# A nanobody interface on an archaeal PUA domain-containing protein

The surface that the nanobody covers on this archaeal PUA domain-containing protein is built from helices, neighbouring loops and a piece of strand, and it mixes acidic side chains with hydrophobic ones. All structures and effects described here are computed rather than measured, each effect reflecting how a modelled interface is rated.

Target sequence: MSSLSKLEEPSPIDQRMLVALVRMQFGEPFGAWLESSIDTMKVERSMKTGKIKYLHGSNGIFLVLRPTDGFFTLTIDAAILLNELEANAMENGITILTEVASFIKDGRNVFAKHVVNPNPGIQPLQELYVCDEERNVLAVGKAIISGTEMATLSRGVAVKTRHGIDA

Starting nanobody: QVQLVESGGGLVQPRGSLRLSCAASGFTIRYYNMSWYRQAPGKEREMVSTISSDGSTTNYSDSVKGRFTISRDNAKNTVYLHMNSLKPEDTAVYYCNANGRPDLPWGQGTQVTVSS

Structure prediction before any mutation:
Amino acid sequence: MSSLSKLEEPSPIDQRMLVALVRMQFGEPFGAWLESSIDTMKVERSMKTGKIKYLHGSNGIFLVLRPTDGFFTLTIDAAILLNELEANAMENGITILTEVASFIKDGRNVFAKHVVNPNPGIQPLQELYVCDEERNVLAVGKAIISGTEMATLSRGVAVKTRHGIDA
Amino acid sequence: QVQLVESGGGLVQPRGSLRLSCAASGFTIRYYNMSWYRQAPGKEREMVSTISSDGSTTNYSDSVKGRFTISRDNAKNTVYLHMNSLKPEDTAVYYCNANGRPDLPWGQGTQVTVSS
Repeated sequence: MSSLSKLEEPSPIDQRMLVALVRMQFGEPFGAWLESSIDTMKVERSMKTGKIKYLHGSNGIFLVLRPTDGFFTLTIDAAILLNELEANAMENGITILTEVASFIKDGRNVFAKHVVNPNPGIQPLQELYVCDEERNVLAVGKAIISGTEMATLSRGVAVKTRHGIDA
Repeated sequence: QVQLVESGGGLVQPRGSLRLSCAASGFTIRYYNMSWYRQAPGKEREMVSTISSDGSTTNYSDSVKGRFTISRDNAKNTVYLHMNSLKPEDTAVYYCNANGRPDLPWGQGTQVTVSS
């Protein structure tokens, strides 16, 4: 290991920025949660750019801030929390048929025919968590098609999986 | 705001039994794998047992296998550790934890003391 990552306390400006970005991308429940919790978290900056790249919780990396577009990607831990915060209305996730859950846990892509009652507000490129029919988080990834298309198409990839819980 | 509160510890004779409880508030354990840890004086906190969110998979450290049983009641938002055949080396403060939750402090724990 040529150097250790430098974890630091987020400055007040960093805190406000991170909360605002999470609220914008994932909505009020996650934004409000982060606002109340950000003081327990650490940030890690890219050695290359000096910009914040990782938001750390007590168990390691919690959210990743993408350098190319400024959107977050979810870790499995973050997905589980977001799923809990969205228990009443799934805005940033999809449900799949339990019969294919093992494949998704292994990191395979989600096909449109296996998606159950998708939120029509889902947009292409949206970061999503993936659950089985019992709301157990299986994976994280990004939408390839809209929620409306997921509901109507019988073929094709709906979500490109980035990480499954067993991968 | 979010917390886990451990209870049920006490002083017990060797080969005795205890049931520990871990009550969650401010969040639901439903979505989390839950674990028990213990820490003896001067030693690092060590994993004792884990249980999956739906209760279908349990794991135990070798030192407690066959003697301890972890269980959960998601409706009561509570996790249990049934401890049988207790030994002096089981003496420790016992803690529970929700795996992967980034904002959850360790609770005060519950003291288990096994004396001869």

Residues are numbered sequentially along each chain, without an antibody numbering scheme. At the outset, the binder's CDR1 lies against the target's helical Ile80 and Glu84 and reaches the loop at Glu134 and Asn136. In CDR3, Arg101 forms a salt bridge with Glu84, Pro102 rests among the target's Trp33, Met41, Gly57 and Phe62, and Asp103 hydrogen-bonds to Trp33. Each mutant is made from the running best and compared with it.

## The helix around Glu84

With T28D/Y31F/N33P/N99Q, predicted affinity increases. The binder's Gln99 hydrogen-bonds to the target's Asp77 and packs against Ile80, where the shorter asparagine had no stable contact, and Pro33 also meets Ile80. Phe31 extends the old tyrosine's contact with Glu84 to the target's Asn83 and Ala87, while Asp28 retains a backbone hydrogen bond to Glu84. The binder's Arg30 loses its bond to Asn136. Fuller coverage of the helix plausibly explains the gain, although no single change can be credited. This mutant becomes the running best.

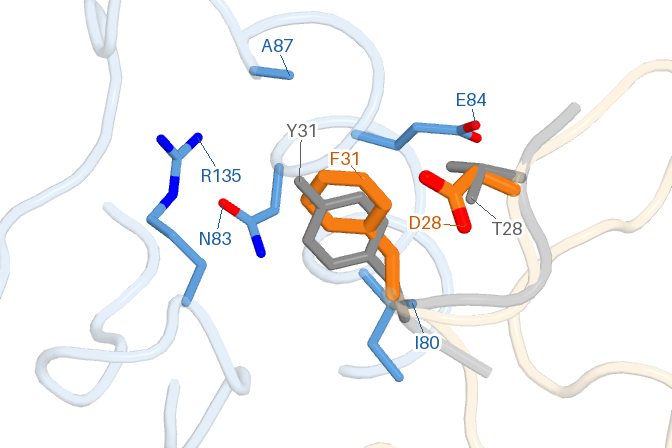
Y31F and T28D beside the target's Ile80, Asn83, Glu84 and Ala87, with old side chains in gray, new ones in orange and target residues in blue. The close-ups each come from a single predicted structure, whose polar contacts are dashed; a bond that most other predictions lack is treated as absent in the text.

F27Y/D54E/N97H/R101Y scores far below the running best. No reliable binding pose emerges, so only the former contacts can be examined. The binder's Phe27 and Asn97 were peripheral, and Asp54 lay against the target's Asn136, near the like-charged Asp132. Arg101 packed on Leu81 and paired with Glu84. Tyrosine cannot supply that charge, which makes it a likely but unproven cause.

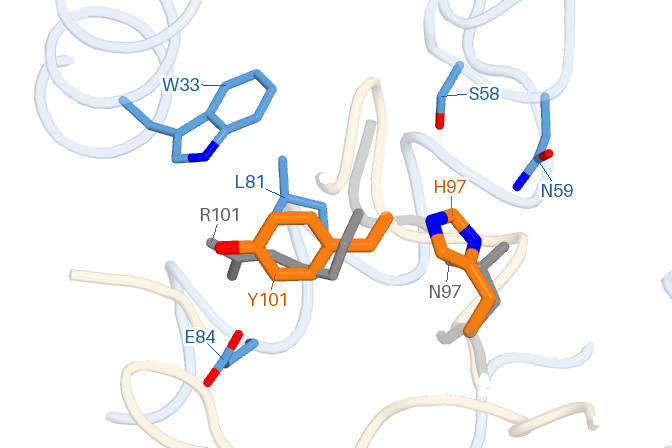
R101Y and N97H, overlaid on the earlier pose, with the target's Asn59, Leu81 and Glu84.

## The patch around Trp33

Predicted affinity is far lower for F31Y/N97Y/P102N/D103R, which also lacks a dependable pose. Besides altering the binder's contact with the Glu84 helix and a marginal one with Asn59, it replaces both residues that face the target's Trp33. Asparagine is a polar substitute for a proline in largely hydrophobic surroundings, and arginine reverses the charge of Asp103. Either could be damaging.

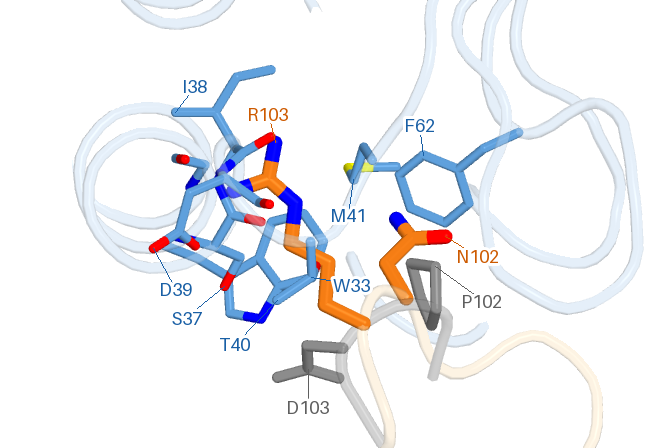
P102N and D103R, placed on the earlier pose, near the target's Trp33, Ser37, Met41 and Phe62.

D103N alone comes out far behind in the prediction, with no convincing placement on the target. The binder's Asp103 packed against Trp33 and hydrogen-bonded to it. Asparagine has almost the same shape but is neutral and a weaker acceptor, so the carboxylate itself appears to matter.

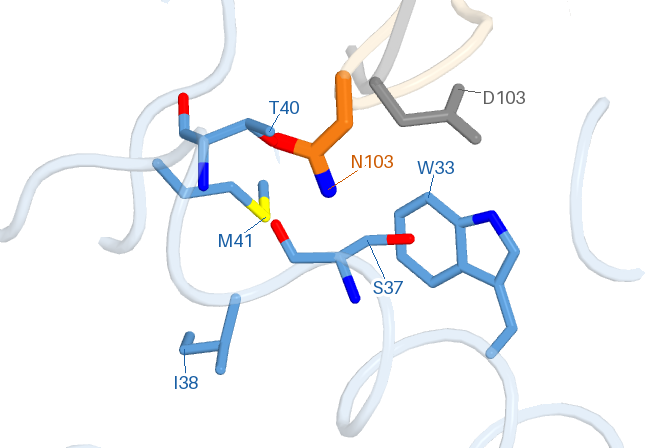
D103N, superimposed on the earlier pose, beside the target's Trp33, Ser37 and Met41.

## CDR1 and CDR3 along Ile80

Y32R raises predicted affinity. The binder's Tyr32 packed on the target's Ile80, Leu81 and Glu84 and hydrogen-bonded to the glutamate. Arginine keeps the Ile80 contact and turns the hydrogen bond into a salt bridge. Elsewhere, the binder's Pro33 leaves Ile80, and Asp54 draws away from Asn136 and the like-charged Asp132. Better charge complementarity probably outweighs the lost packing, and Arg32 is carried forward.

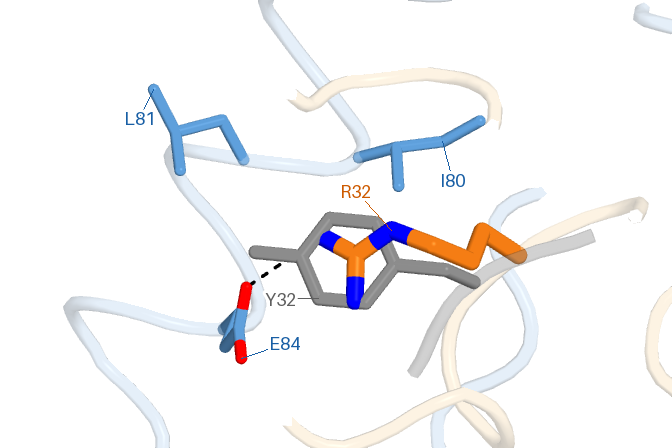
Y32R with the target's Ile80, Leu81 and Glu84.

For F31L/G100A/D103N/L104Y, predicted affinity decreases sharply. The pose is too uncertain to interpret. The binder's Phe31 had rested on Glu84, while Gly100 only grazed the same helix and Leu104 the target's Ser58. Since D103N was very costly by itself, this result says little about the other changes.

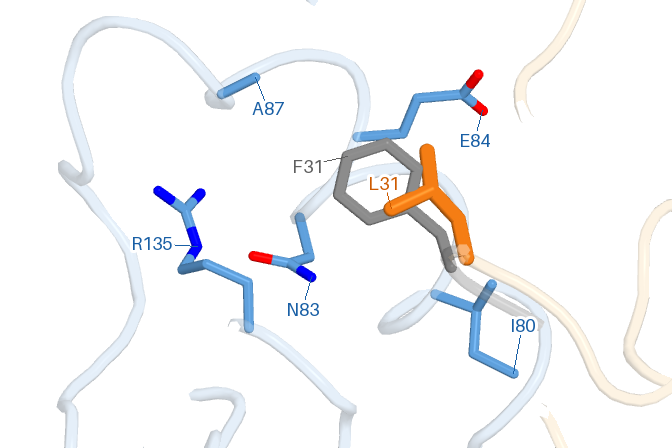
F31L, set on the earlier pose, beside the target's Asn83, Glu84 and Ala87.

G100H scores far below the running best. The binder's Gly100 lay just at the edge of contact with the target's Asp77, Ile80 and Leu81, and with histidine there the complex has no trustworthy pose. There may be no room for a side chain, or CDR3 may need a backbone shape that glycine adopts most easily.

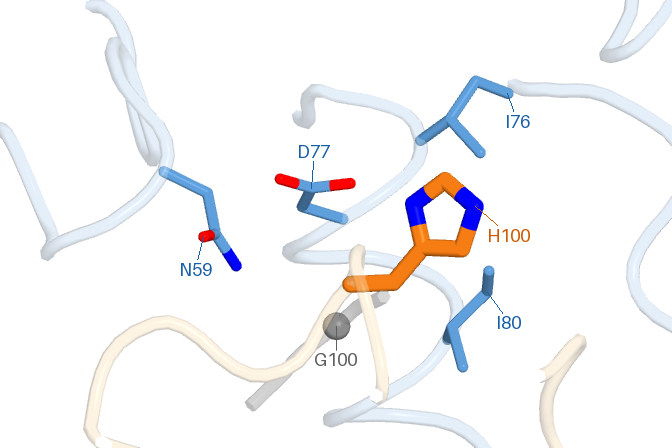
G100H near the target's Asn59, Ile76, Asp77 and Ile80.

Predicted affinity is lower with R32K. Lysine preserves the salt bridge to the target's Glu84 but does not pack on Ile80. The binder's Asp28 and Phe31 lose their hold on Glu84, and Gln99 its bond to Asp77. Renewed packing by Pro33 and backbone bonds from Gly100 to Asp77 and Leu104 to Ser58 do not compensate. Arginine seems to suit this site by combining the charge that tyrosine lacks with the packing that lysine lacks.

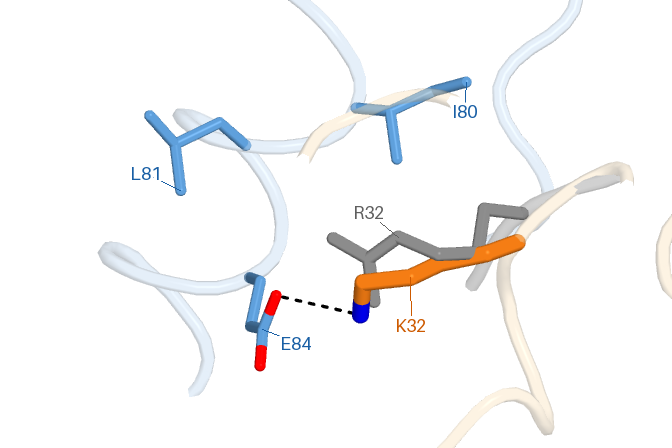
R32K with the target's Ile80, Leu81 and Glu84.

## CDR3 between Asp77 and the Ser58 loop

F27N/D54S/G100E/P102D comes out far behind in the prediction and yields no credible pose. The binder's Phe27 and Asp54 had only glancing contacts. Glu100, however, would bring a negative charge near the target's Asp77, and Asp102 would put another where proline fitted against Trp33, Met41 and Phe62. Both look unfavorable, but their effects cannot be separated.

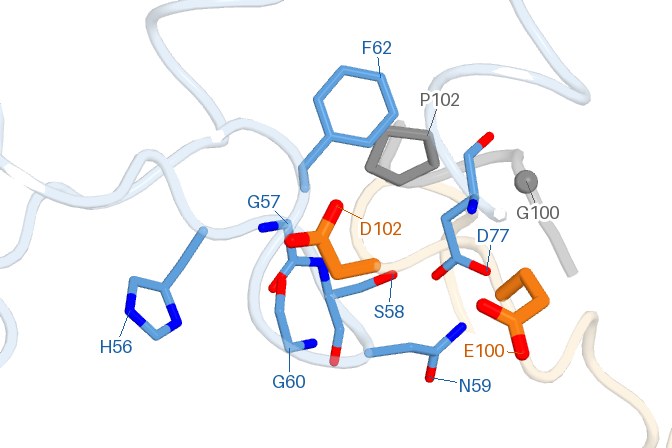
P102D and G100E, mapped onto the earlier pose, with the target's Gly57, Ser58, Phe62 and Asp77.

With G100L, predicted affinity falls steeply. Leucine might seem a good partner for the target's nearby Ile80 and Leu81, yet no well-defined pose is found. That a hydrophobic side chain fares like the polar histidine points to space or backbone geometry as the constraint at binder position 100.

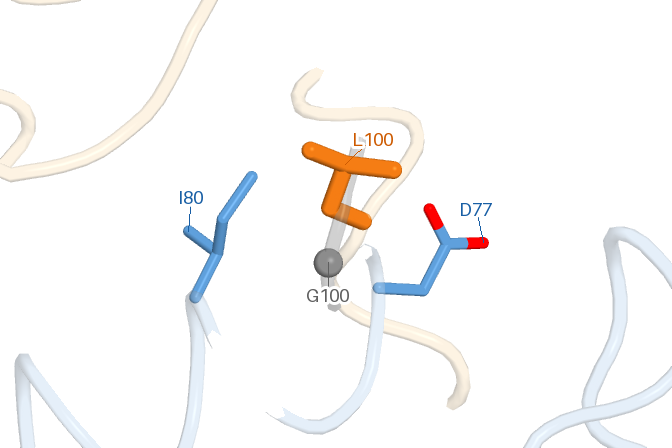
G100L beside the target's Asp77 and Ile80.

A98T gives a much lower predicted affinity. Alanine and threonine alike scarcely reach the target's Asn59, so the direct contacts offer no explanation. Further along CDR3, the hydrogen bonds from Gln99 to Asp77 and from Asp103 to Trp33 disappear, while the Gly100 backbone gains one to Asp77. The branched threonine may shift the loop from its base.

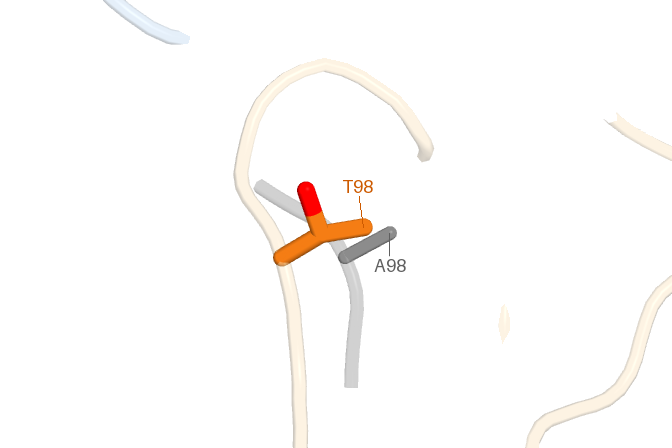
A98T, with no target residue close enough to be drawn.

## The CDR1 face and the flanks of CDR3

F27A/F31L/D54N/G100E scores far below the running best, and its placement on the target is unresolved. The binder loses the aromatic rings of Phe27 and Phe31, the latter packed on Glu84, and the charge of Asp54 at the fringe of Asn136. Given the single changes at position 100, replacing the glycine could be enough to explain the loss.

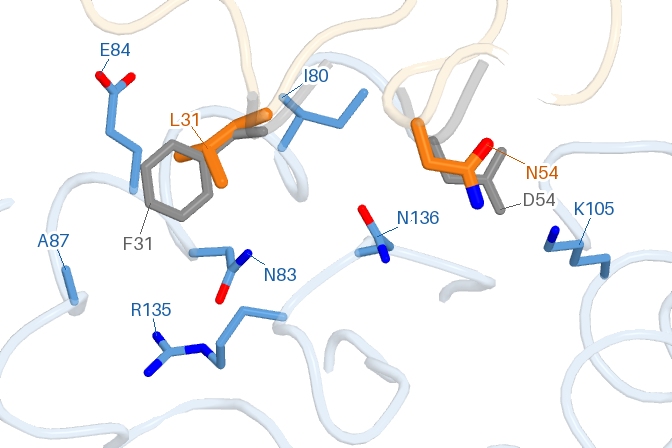
F31L and D54N, overlaid on the earlier pose, with the target's Glu84, Ala87, Arg135 and Asn136.

Predicted affinity decreases greatly for D28T/F31Y/R32L/Q99L. The binder's Thr28 and Tyr31 make no lasting contact, and Leu32 only brushes Ile80 and Glu84, without a salt bridge. Leu99 still packs on Ile80 but cannot hydrogen-bond to Asp77. The unchanged Arg101 also loses Leu81 and Glu84, and Pro102 loses Gly57. Contacts gained by the binder's Pro33, Asn97 and Gly100 do not offset this, suggesting that hydrophobic packing cannot stand in for polar partners to the helix's acidic residues.

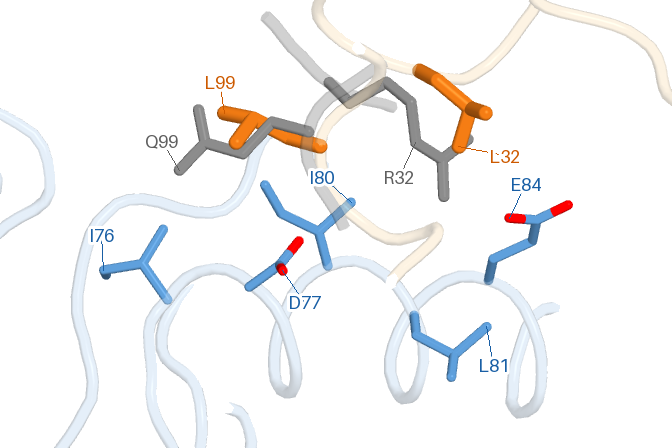
Q99L and R32L with the target's Asp77, Ile80, Leu81 and Glu84.

P105K comes out ahead in the prediction. Neither proline nor lysine at this CDR3 position makes a persistent contact with the target, so the contacts leave the gain unexplained. Greater loop freedom or long-range attraction to the acidic surface is conceivable. Lys105 joins the running best.

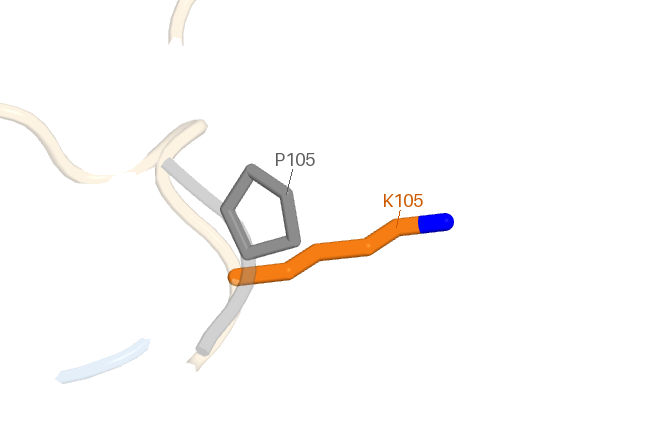
P105K, with no target residue near enough to appear.

For F31Y/R32Y/R101Y/K105P, predicted affinity is far lower. No reliable pose remains. The mutant restores the binder's original Tyr31, Tyr32 and Pro105, undoing the individually favorable Y32R and P105K, and also replaces Arg101. The target's Glu84 is thus left without either arginine partner, a plausible cause that these combined changes cannot isolate.

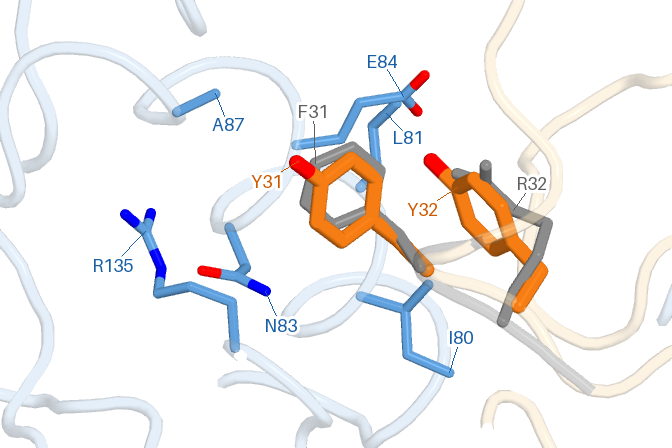
F31Y and R32Y, placed on the earlier pose, with the target's Ile80, Leu81, Asn83 and Glu84.

## The resulting interface

The best design overall carries T28D/Y31F/Y32R/N33P/N99Q/P105K. Its predicted affinity is far higher than that of the starting nanobody, and its interface is modelled with confidence.

Final nanobody: QVQLVESGGGLVQPRGSLRLSCAASGFDIRFRPMSWYRQAPGKEREMVSTISSDGSTTNYSDSVKGRFTISRDNAKNTVYLHMNSLKPEDTAVYYCNAQGRPDLKWGQGTQVTVSS

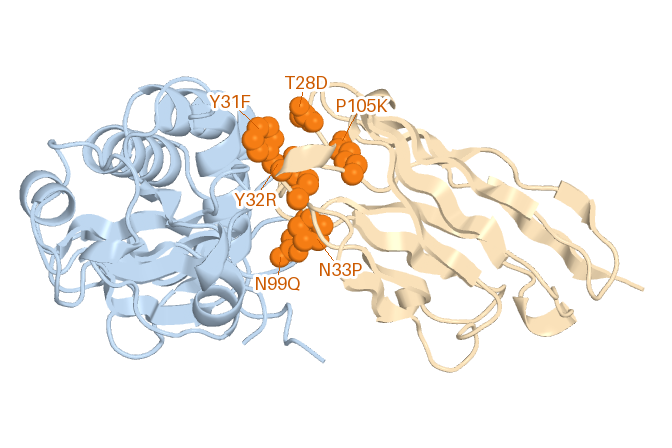
The whole final complex, with the target in pale blue, the binder in pale orange and side chains that differ from the start as orange spheres.

On the target's acidic helix, the predictions favor side chains that both pair and pack. The binder's Arg32 and Arg101 form salt bridges to Glu84 while lying against Ile80 and Leu81, respectively, and Gln99 links Asp77 with Ile80. Phe31 and the backbone of Asp28 also meet Glu84, and Ser53 hydrogen-bonds to the target's Asn136. At the Trp33 patch, the favored pairing is Pro102, for hydrophobic packing and backbone bonding to Ser58, with a carboxylate at binder position 103. Support is firmest for Arg32 and Asp103, which were tested singly, as was the unexplained preference for Lys105 over proline. Positions 28, 31, 33, 99, 101 and 102 were varied only in combination.

The predictions argue against neutralizing the binder's Asp103, exchanging Arg32 even for lysine, or stripping Glu84 of its positive partners. They also favor leaving Ala98 and Gly100 small: both make little contact with the target, yet every mutant that enlarges either has a far lower predicted affinity.